# Designing an antibody Fv against a methyltransferase DNA-binding domain

The target is the methylated-DNA-[protein]-cysteine S-methyltransferase DNA binding domain-containing protein from Actinomycetota.

Target sequence: MTPEEYTEAVLRMVERIPSGRVMTYGAIADALADESGRNSARRVGTIMARHGGGVPWHRVVGAGGRLPPGHENEARRRLTAEGVPFRGDRVAPSAIN

Starting Fv (heavy chain H: and light chain L:, each numbered sequentially): VH: EVQLVESGAEVKKPGSSVKVSCKASGDNFEDLLLSWVRQAPGQGLEWMGGIIIFENETNYAQKFQGRVTITADESTSTAYMELSSLRSEDTAVYYCARLELIGYAGPGGGAYLDVWGQGTTVTVSS VL: QSALTQPASVSGSLGQSVTISCTGSSSNIGRYGFVSWYQQHPGKAPNLMIYDTNRASGVSNRFSGSKSGNTASLTISGLQAEDEADYYCSSLAGEIILVFGGGTKLTVL

A model of the two together, with the target as the first chain:
């Protein structure tokens, strides 16, 4: 899988996250590991930071439901509107795939 | 556990070039984003350029455009910064550092440098 | 020159709090809401202290970051002798391009 193909696969997976659900960077990397031969949450994070503006980026969270630093308020606003439950400043475990 | 180890000090003559190496140890060299930052004696930090290794994409500060080249060699887990047409004003410590991007894409995203090399002193004198 | 403006120096006595400001220019305001802060002791590489309002791993809770409008602030409470250093702010100017403030020398009296 080329770097460009991997980037497209990540973005396509994020587009398919249902409203009301989230995935972690690690879960996205795990889901693509067999097809791509790569398992890197860091690369997923870089792809999201560089190319994720046109996909539902608010549905991608860090370990433990951590919202993206610098975008916490907007992410929380969108996730709350989608019915995603929170535990403090983190997405509740029940919403994480 | 990523560590960045830079090449040793260099003394150069005006008009020559210098190539500073930055060897990464730890996981996933391909996944690194690296910046080069210099600091002249008694001066502040100055960003020179950076590379996204996975994408093989470089960006340079306009001040250095045309004089700086950043490359990466995945087989040795080593990045290089080459600065040409050296002048006495280029006397500085040259750092490589790992860049982290966070947030979602687009202008106004966030970044920071969390792992730094020890610095390479380059002295330009005749 | 620098898109980020810092005071050249600040000082405080042991045990006091000090605040170092980092103000974006009008052309950069709103594009660089995320600011990172670095501490540098003489002869050593810079060390990441704060990114946005989060402390980097291992950084004392005496260090905190905040932002309001076009200004980010680094506050150091309970000043200790080892806090004497140069402090730099930085922001993303686009893609992977960073700009640094001019630096602030903190003197502990």
């Amino acid at each position: 899988m080329t770097p460009e193909e991997y980037t497209e696969a990540v973005l396509r997976m994020v587009e398919r996250i249902p409203s009301g659900r989230v995935m972690t960077y690690g879960a996205i990397a795990d889901a693509l590991a067999d097809e791509s031969g790569r398992n890197s949450a860091r690369r997923v994070g870089t792809i999201m930071a560089r190319h994720g503006g046109g996909v539902p980026w608010h549905r991608v969270v860090g370990a433990g439901g951590r919202l993206p630093p610098g975008h916490e308020n907007e992410a929380r606003r969108r996730l709350t509107a989608e019915g995603v439950p929170f535990r403090g400043d983190r997405v509740a475990p029940s919403a994480i795939n | 556990e990523v560590q960045l180890v830079e090449s040793g000090a260099e003394v150069k003559k005006p008009g020559s070039s210098v190539k500073v190496s930055c060897k990464a140890s730890g996981d996933n060299f391909e996944d690194l984003l690296l910046s080069w930052v210099r600091q002249a004696p008694g001066q502040g930090l100055e960003w020179m350029g950076g590379i996204i290794i996975f994408e093989n994409e470089t960006n340079y500060a306009q001040k250095f455009q045309g004089r700086v080249t950043i490359t990466a060699d995945e087989s040795t887990s080593t990045a290089y910064m080459e600065l040409s047409s050296l002048r006495s004003e280029d006397t500085a410590v040259y750092y490589c550092a790992r860049l982290e991007l966070i947030g979602y894409a687009g202008p106004g995203g966030g970044a920071y440098l969390d792992v730094w090399g020890q610095g390479t002193t380059v002295t330009v004198s005749s | 020159q620098s898109a980020l403006t810092q005071p050249a120096s600040v000082s405080g006595s042991l045990g006091q709090s000090v605040t170092i400001s980092c103000t974006g220019s009008s052309s950069n305001i709103g594009r660089y809401g995320f600011v990172s802060w670095y501490q540098q002791h003489p002869g050593k590489a810079p060390n990441l202290m704060i990114y946005d309002t989060n402390r980097a791993s291992g950084v004392s809770n005496r260090f905190s970051g905040s932002k309001s409008g076009n200004t980010a602030s680094l506050t150091i409470s309970g000043l200790q002798a080892e806090d004497e250093a140069d402090y730099y702010c930085s922001s993303l100017a686009g893609e992977i391009i960073l700009v640094f403030g001019g630096g602030t020398k903190l003197t502990v009296l």

All structures and binding outcomes here are computed predictions, not measurements.

## Design 1

Compared with the starting lead, the design with arginine in place of H:Phe54 ranks far lower for predicted binding. The phenylalanine rests against target Arg43 and Ile47, whereas the mutant cannot be placed reliably. Losing the ring and bringing positive charge near Arg43 probably both hurt.

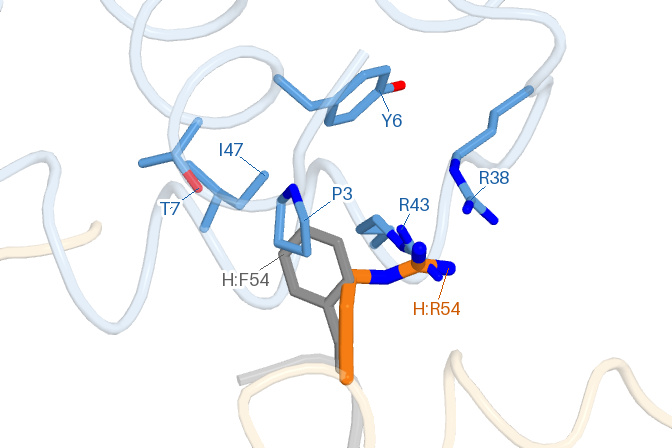
Arginine (orange) in place of H:Phe54 (gray), overlaid on the earlier pose, with target residues including Arg43 and Ile47 in blue. In every panel, a dashed line is a polar contact in that particular model; a bond that most other predictions lack is treated as absent in the text.

## Design 2

Here tyrosine in place of H:Glu30 and glutamine in place of L:Ile96 keep predicted binding about steady. H:Tyr30 trades salt bridges with target Arg38 and Arg43 for packing against Arg38, which H:Glu74 now pairs with. L:Gln96 gains a hydrogen bond to target Arg50 as L:Glu95 loses its bridge there. These exchanges may cancel.

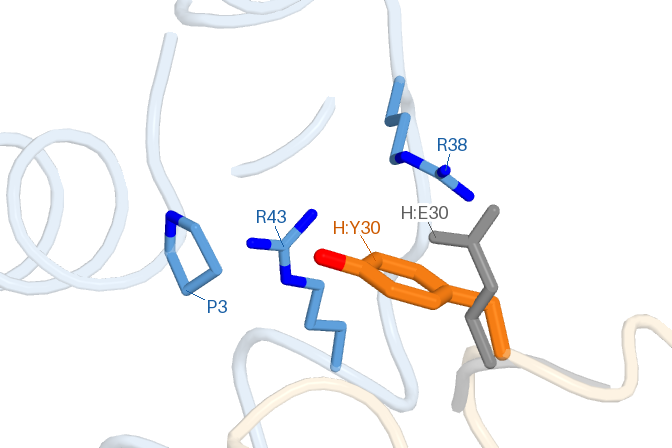
Tyrosine in place of H:Glu30, with target Arg38 and Arg43.

## Design 3

The design with phenylalanine in place of H:Ile102 and serine in place of H:Tyr104 is judged roughly equivalent to the current lead in modelled binding. Serine gives up packing against target Gly53, Trp57 and His71, though its backbone hydrogen-bonds to His71. H:Phe102 covers target Gly70 as well as Pro69, perhaps compensating.

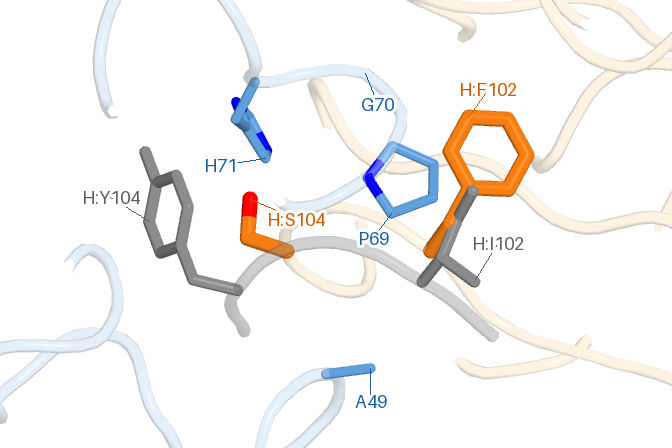
Phenylalanine at H:102 and serine at H:104, old binder overlaid on the new pose, with target Pro69, Gly70 and His71.

## Design 4

With glutamine in place of H:Asp31, predicted binding is far worse. The aspartate hydrogen-bonds to target Ser40, lies against Arg42 and forms a salt bridge with Arg43. Glutamine, longer and neutral, yields no dependable complex, suggesting that this basic patch needs a compact carboxylate.

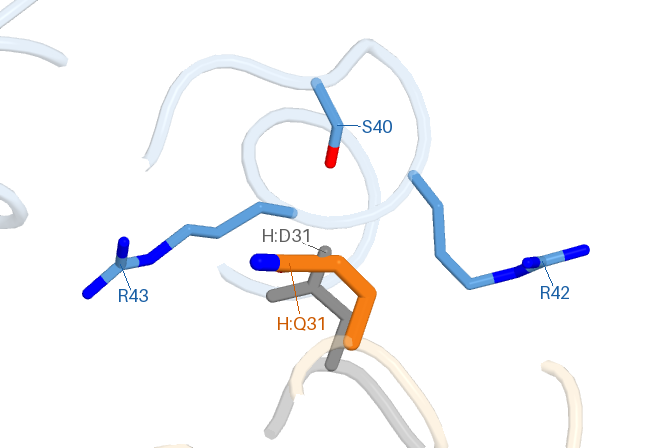
Glutamine in place of H:Asp31, with target Ser40, Arg42 and Arg43.

## Design 5

With alanine in place of H:Tyr104, the Fv is predicted to bind about as tightly. Alanine loses target Gly53 but still reaches Trp57 and His71, so the aromatic ring apparently adds little.

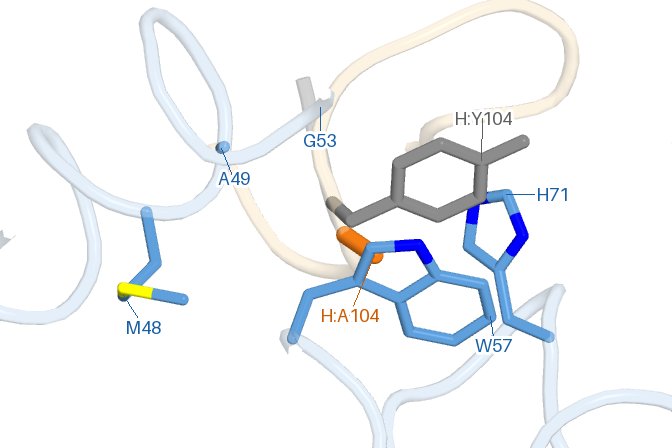
Alanine in place of H:Tyr104, with target Gly53, Trp57 and His71.

## Design 6

Against the current lead, arginine in place of H:Asp31 with threonine in place of H:Ile102 ranks far lower for computed binding. No trustworthy pose emerges. Charge reversal beside target Arg42 and Arg43 is the likely cause, given Design 4, although removing the isoleucine from target Pro69 may contribute.

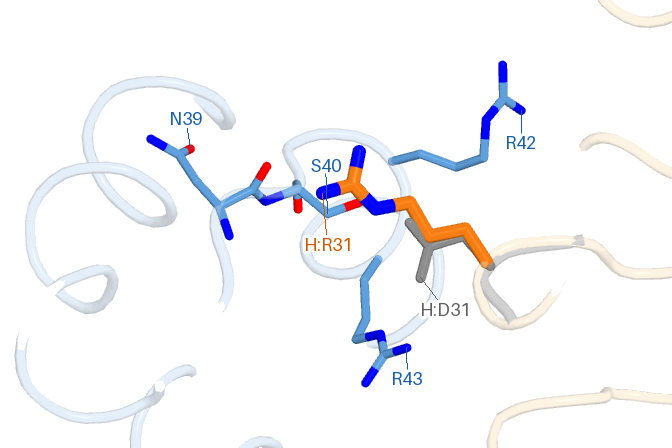
Arginine in place of H:Asp31, overlaid on the earlier pose, with target Ser40, Arg42 and Arg43.

## Design 7

Here isoleucine in place of H:Gly103 and phenylalanine in place of H:Tyr104 leave predicted binding about level. Where glycine only skims the surface, isoleucine meets target Met48, Trp57 and Pro68, but the neighbouring ring retains only target Gly53. Packing seems mainly redistributed.

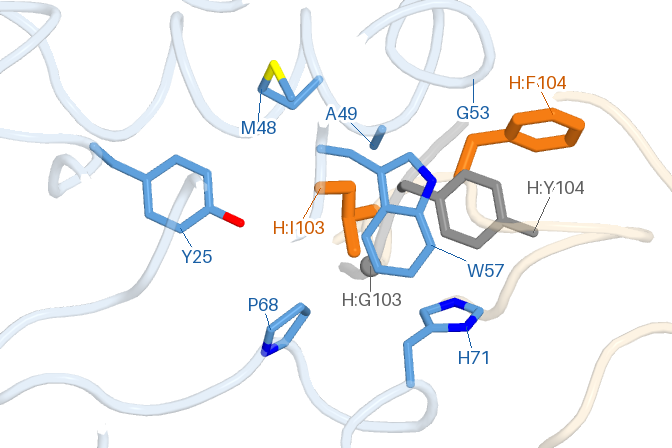
Isoleucine at H:103 and phenylalanine at H:104, with target Met48, Gly53, Trp57 and Pro68.

## Design 8

Serine in place of both H:Tyr104 and L:Asp52 is judged comparable to the current lead in predicted binding. H:Ser104 keeps contact with target Trp57, and L:Ser52 removes a negative charge near target Glu72. Any relief of repulsion brings no evident net gain.

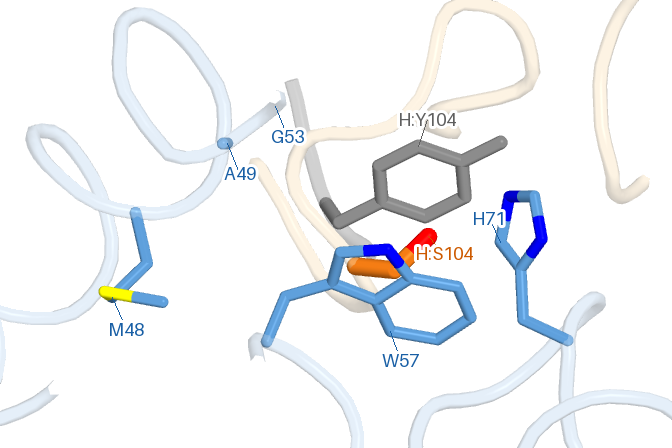
Serine in place of H:Tyr104, with target Trp57 and His71.

## Design 9

With threonine in place of both H:Asp31 and H:Phe54, modelled binding is far worse. Both original residues engage target Arg43, one by charge and one by packing. Small, neutral threonine probably fills neither role, and the complex becomes uncertain.

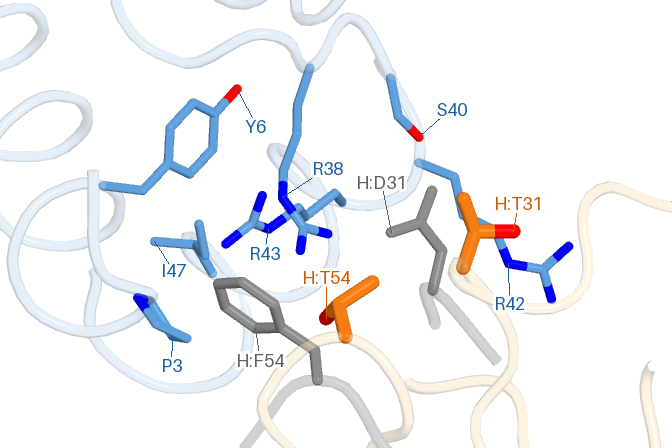
Threonines at H:31 and H:54, with target Ser40, Arg43 and Ile47.

## Design 10

With tyrosine in place of H:Glu55 and leucine in place of H:Arg98, the Fv is predicted to bind more tightly. Tyrosine surrenders a salt bridge to target Arg50 and a hydrogen bond to His51, but reaches Pro3 and hydrogen-bonds to Thr7. Leucine removes a positive charge beside target Arg42, against which H:Leu32 now settles. Either mutation could explain the gain, and both enter the current lead.

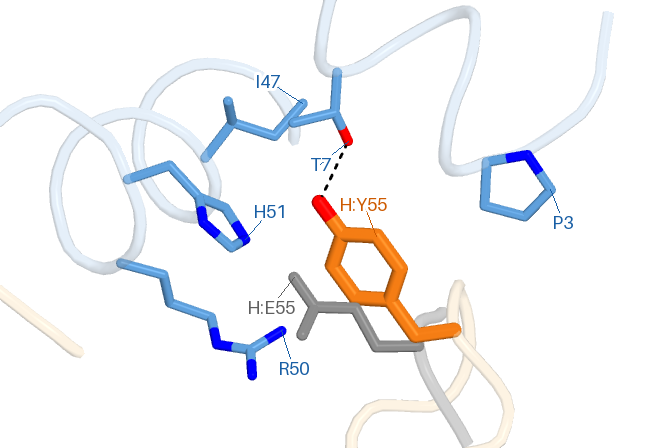
Tyrosine in place of H:Glu55, with target Pro3, Thr7 and Arg50.

## Design 11

Set against the current lead, asparagine in place of H:Tyr104 with lysine in place of H:Gly108 ranks higher for predicted binding. Where tyrosine lies against target Trp57 and His71, asparagine nestles among Tyr25, Met48, Trp57 and Pro68. Its amide, both donor and acceptor, hydrogen-bonds to Tyr25 and the backbone of Trp57 and Val60.

Lysine loses the glycine's backbone bond to target His71 and finds no lasting partner here. Asparagine is thus the likelier contributor, though it is not tested alone. Both mutations are carried forward.

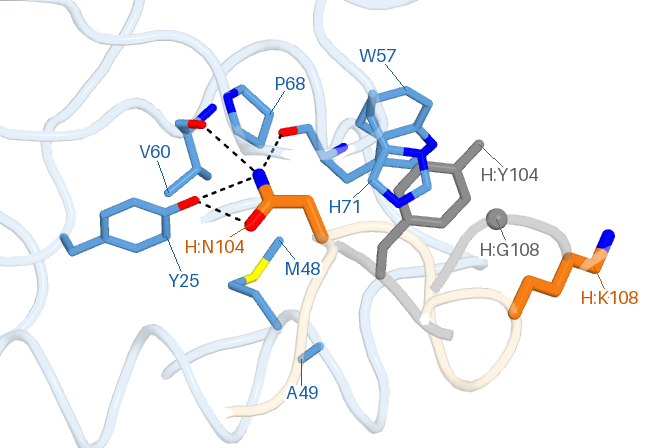
Asparagine at H:104 and lysine at H:108, with target Tyr25, Trp57, Val60 and His71.

## Design 12

Here serine in place of H:Glu57 and arginine in place of H:Asn104 sharply lower predicted binding. The salt bridge from H:Glu57 to target Arg50 disappears, as does the asparagine's network. Arginine, perhaps too long for that niche, lies against target Ala49 instead. Either loss may matter.

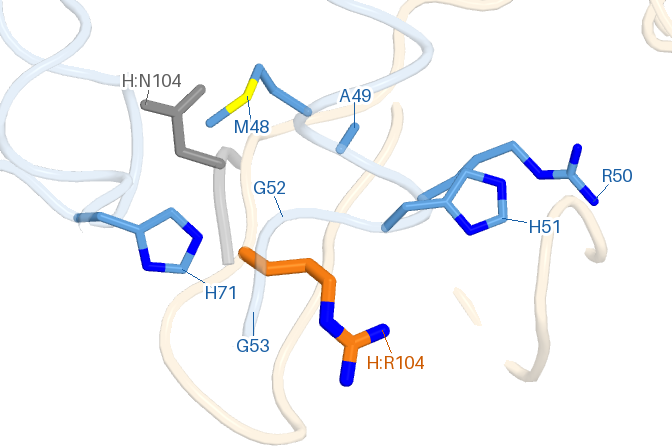
Arginine in place of H:Asn104, with target Met48, Ala49 and Arg50.

## Design 13

Leucine in place of H:Tyr55 with isoleucine in place of H:Gly103 is judged far worse than the current lead in computed binding. Leucine keeps target Pro3 but cannot hydrogen-bond to Thr7. Isoleucine presses against target Tyr25, and H:Asn104 loses its bond there. Since Design 7 tolerates this isoleucine, any harm from it may depend on competition with the asparagine.

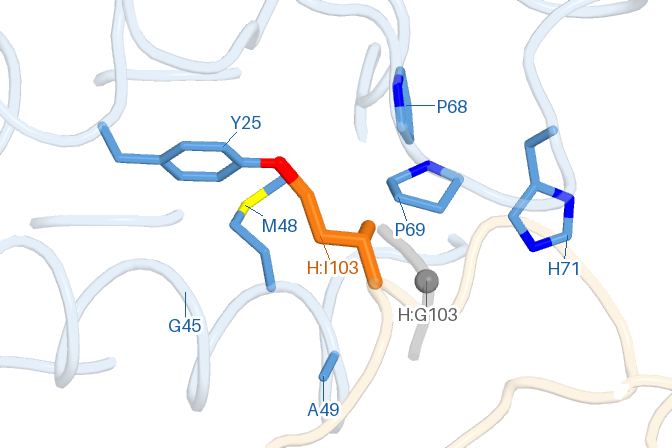
Isoleucine in place of H:Gly103, with target Tyr25, Met48 and Pro68.

## Design 14

With serine in place of H:Glu57 and phenylalanine in place of H:Leu101, predicted binding is worse. The ring adds target Thr46 to the leucine's contacts with Ala49 and Arg50, while serine again forfeits the Arg50 salt bridge. Together with Design 12, this suggests that the charge pair matters.

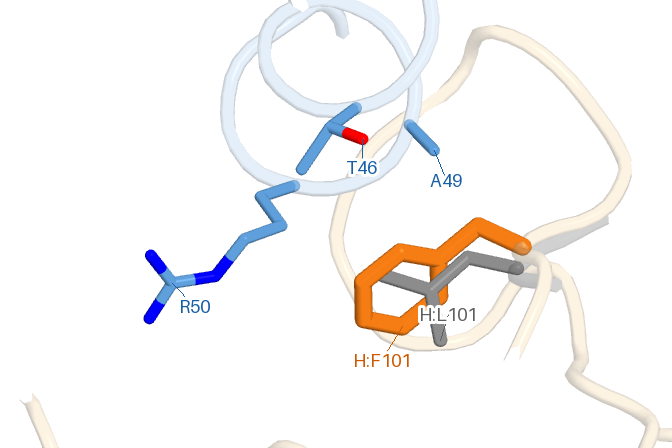
Phenylalanine in place of H:Leu101, with target Thr46, Ala49 and Arg50.

## Design 15

With alanine in place of H:Leu33, the Fv is expected to bind more tightly, and this becomes the current lead. Local contacts do not explain why, since alanine simply loses target Thr46. Elsewhere, H:Asn28 meets target Arg38, H:Ala105 meets target His71 and L:Tyr51 hydrogen-bonds to target Arg66. The smaller side chain may let the Fv seat better.

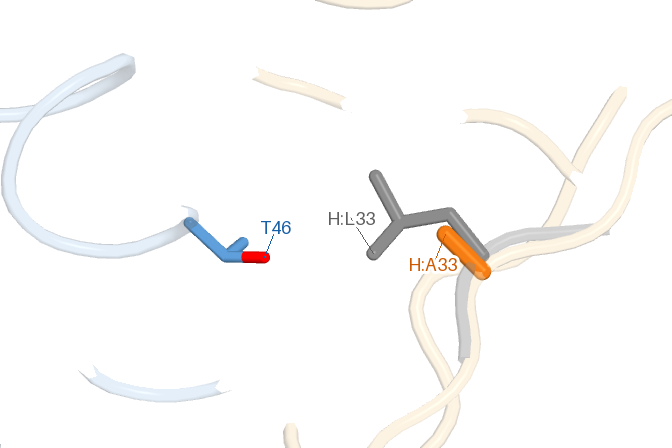
Alanine in place of H:Leu33, with target Thr46.

## Design 16

Compared with the current lead, leucine in place of H:Gly103 with alanine in place of H:Asn104 ranks about equally for predicted binding. The asparagine's network gives way to a backbone bond with target Ala49, while leucine adds packing against Ala49, Gly52, Trp57 and His71. Nonpolar contact may substitute for the lost bonds. Neither mutation is kept.

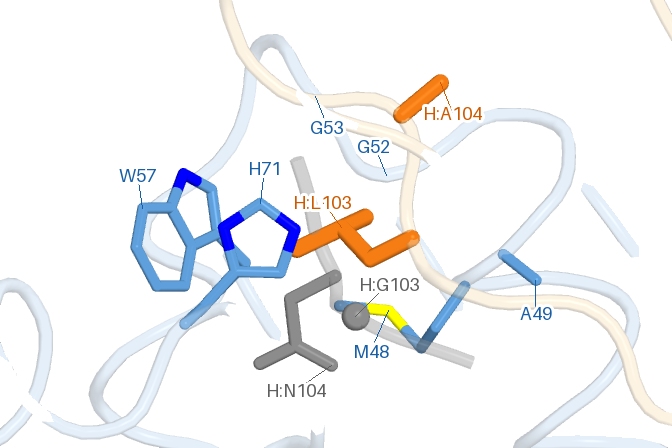
Leucine at H:103 and alanine at H:104, old binder overlaid on the new pose, with target Ala49, Trp57 and His71.

## Design 17

Here asparagine in place of H:Leu98 and leucine in place of H:Pro107 greatly lower modelled binding. Asparagine gains a hydrogen bond to target Arg42, but H:Leu32 loses that residue, and light-chain contacts with target Arg66 and Pro69 are lost. The proline only grazes target Ala49 and Arg50, so its value may lie in shaping the loop.

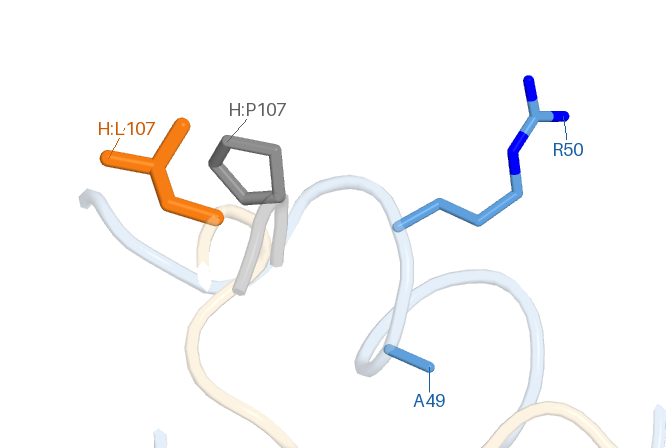
Leucine in place of H:Pro107, with target Ala49 and Arg50.

## Design 18

Asparagine in place of H:Gly106 with aspartate in place of H:Pro107 is judged worse than the current lead in predicted binding. The glycine's backbone hydrogen bonds to target Met48, Ala49 and Gly53 vanish, and aspartate finds no stable partner. Flexible glycine beside rigid proline probably supports a turn that the replacements disfavor.

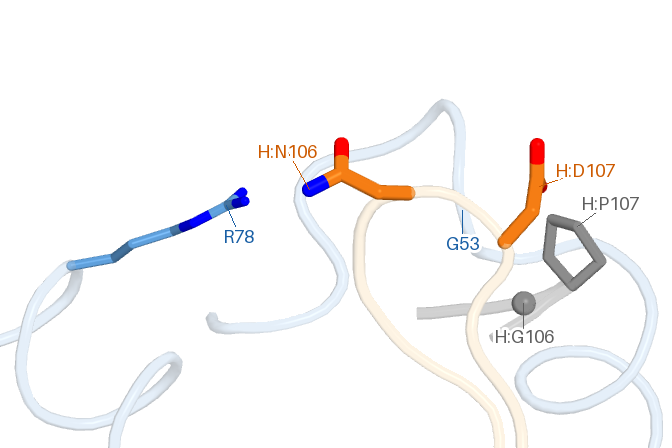
Asparagine at H:106 and aspartate at H:107, old binder overlaid on the new pose, with target Gly53 and Arg78.

## What the target wants

Design 15 is the best overall, with far better predicted binding than the start. It carries H:Ala33, H:Tyr55, H:Leu98, H:Asn104 and H:Lys108.

Final sequence: VH: EVQLVESGAEVKKPGSSVKVSCKASGDNFEDLALSWVRQAPGQGLEWMGGIIIFYNETNYAQKFQGRVTITADESTSTAYMELSSLRSEDTAVYYCALLELIGNAGPKGGAYLDVWGQGTTVTVSS VL: QSALTQPASVSGSLGQSVTISCTGSSSNIGRYGFVSWYQQHPGKAPNLMIYDTNRASGVSNRFSGSKSGNTASLTISGLQAEDEADYYCSSLAGEIILVFGGGTKLTVL

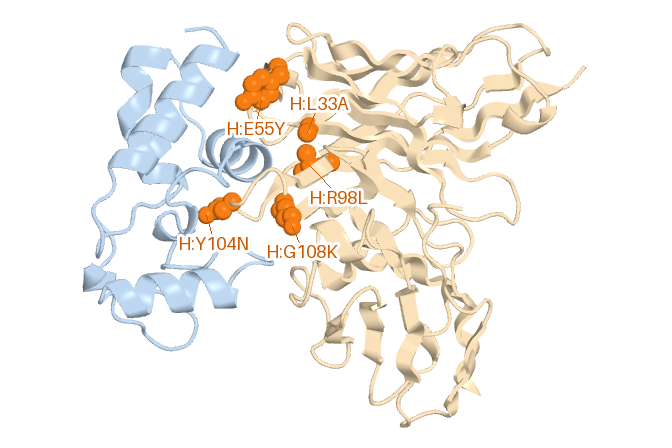
The final complex, with the target pale blue, the binder pale orange and mutated side chains as orange spheres.

The predictions favor carboxylates facing the target's arginines, most clearly H:Asp31 at Arg43 and probably H:Glu57 at Arg50, whereas H:Glu30 appears replaceable. They also favor aromatic H:Phe54 and H:Tyr55 against the target's N-terminal helix, a small residue at H:33 and, tentatively, a nonpolar one at H:98.

Near target Trp57, the models accept either hydrogen bonding from H:Asn104 beside H:Gly103 or packing from H:Leu103 beside H:Ala104. They disfavor positive charge at H:31 or H:54, losing the H:Asp31 carboxylate, and disturbing the H:Gly106–H:Pro107 pair, whose glycine bonds directly to the target's backbone.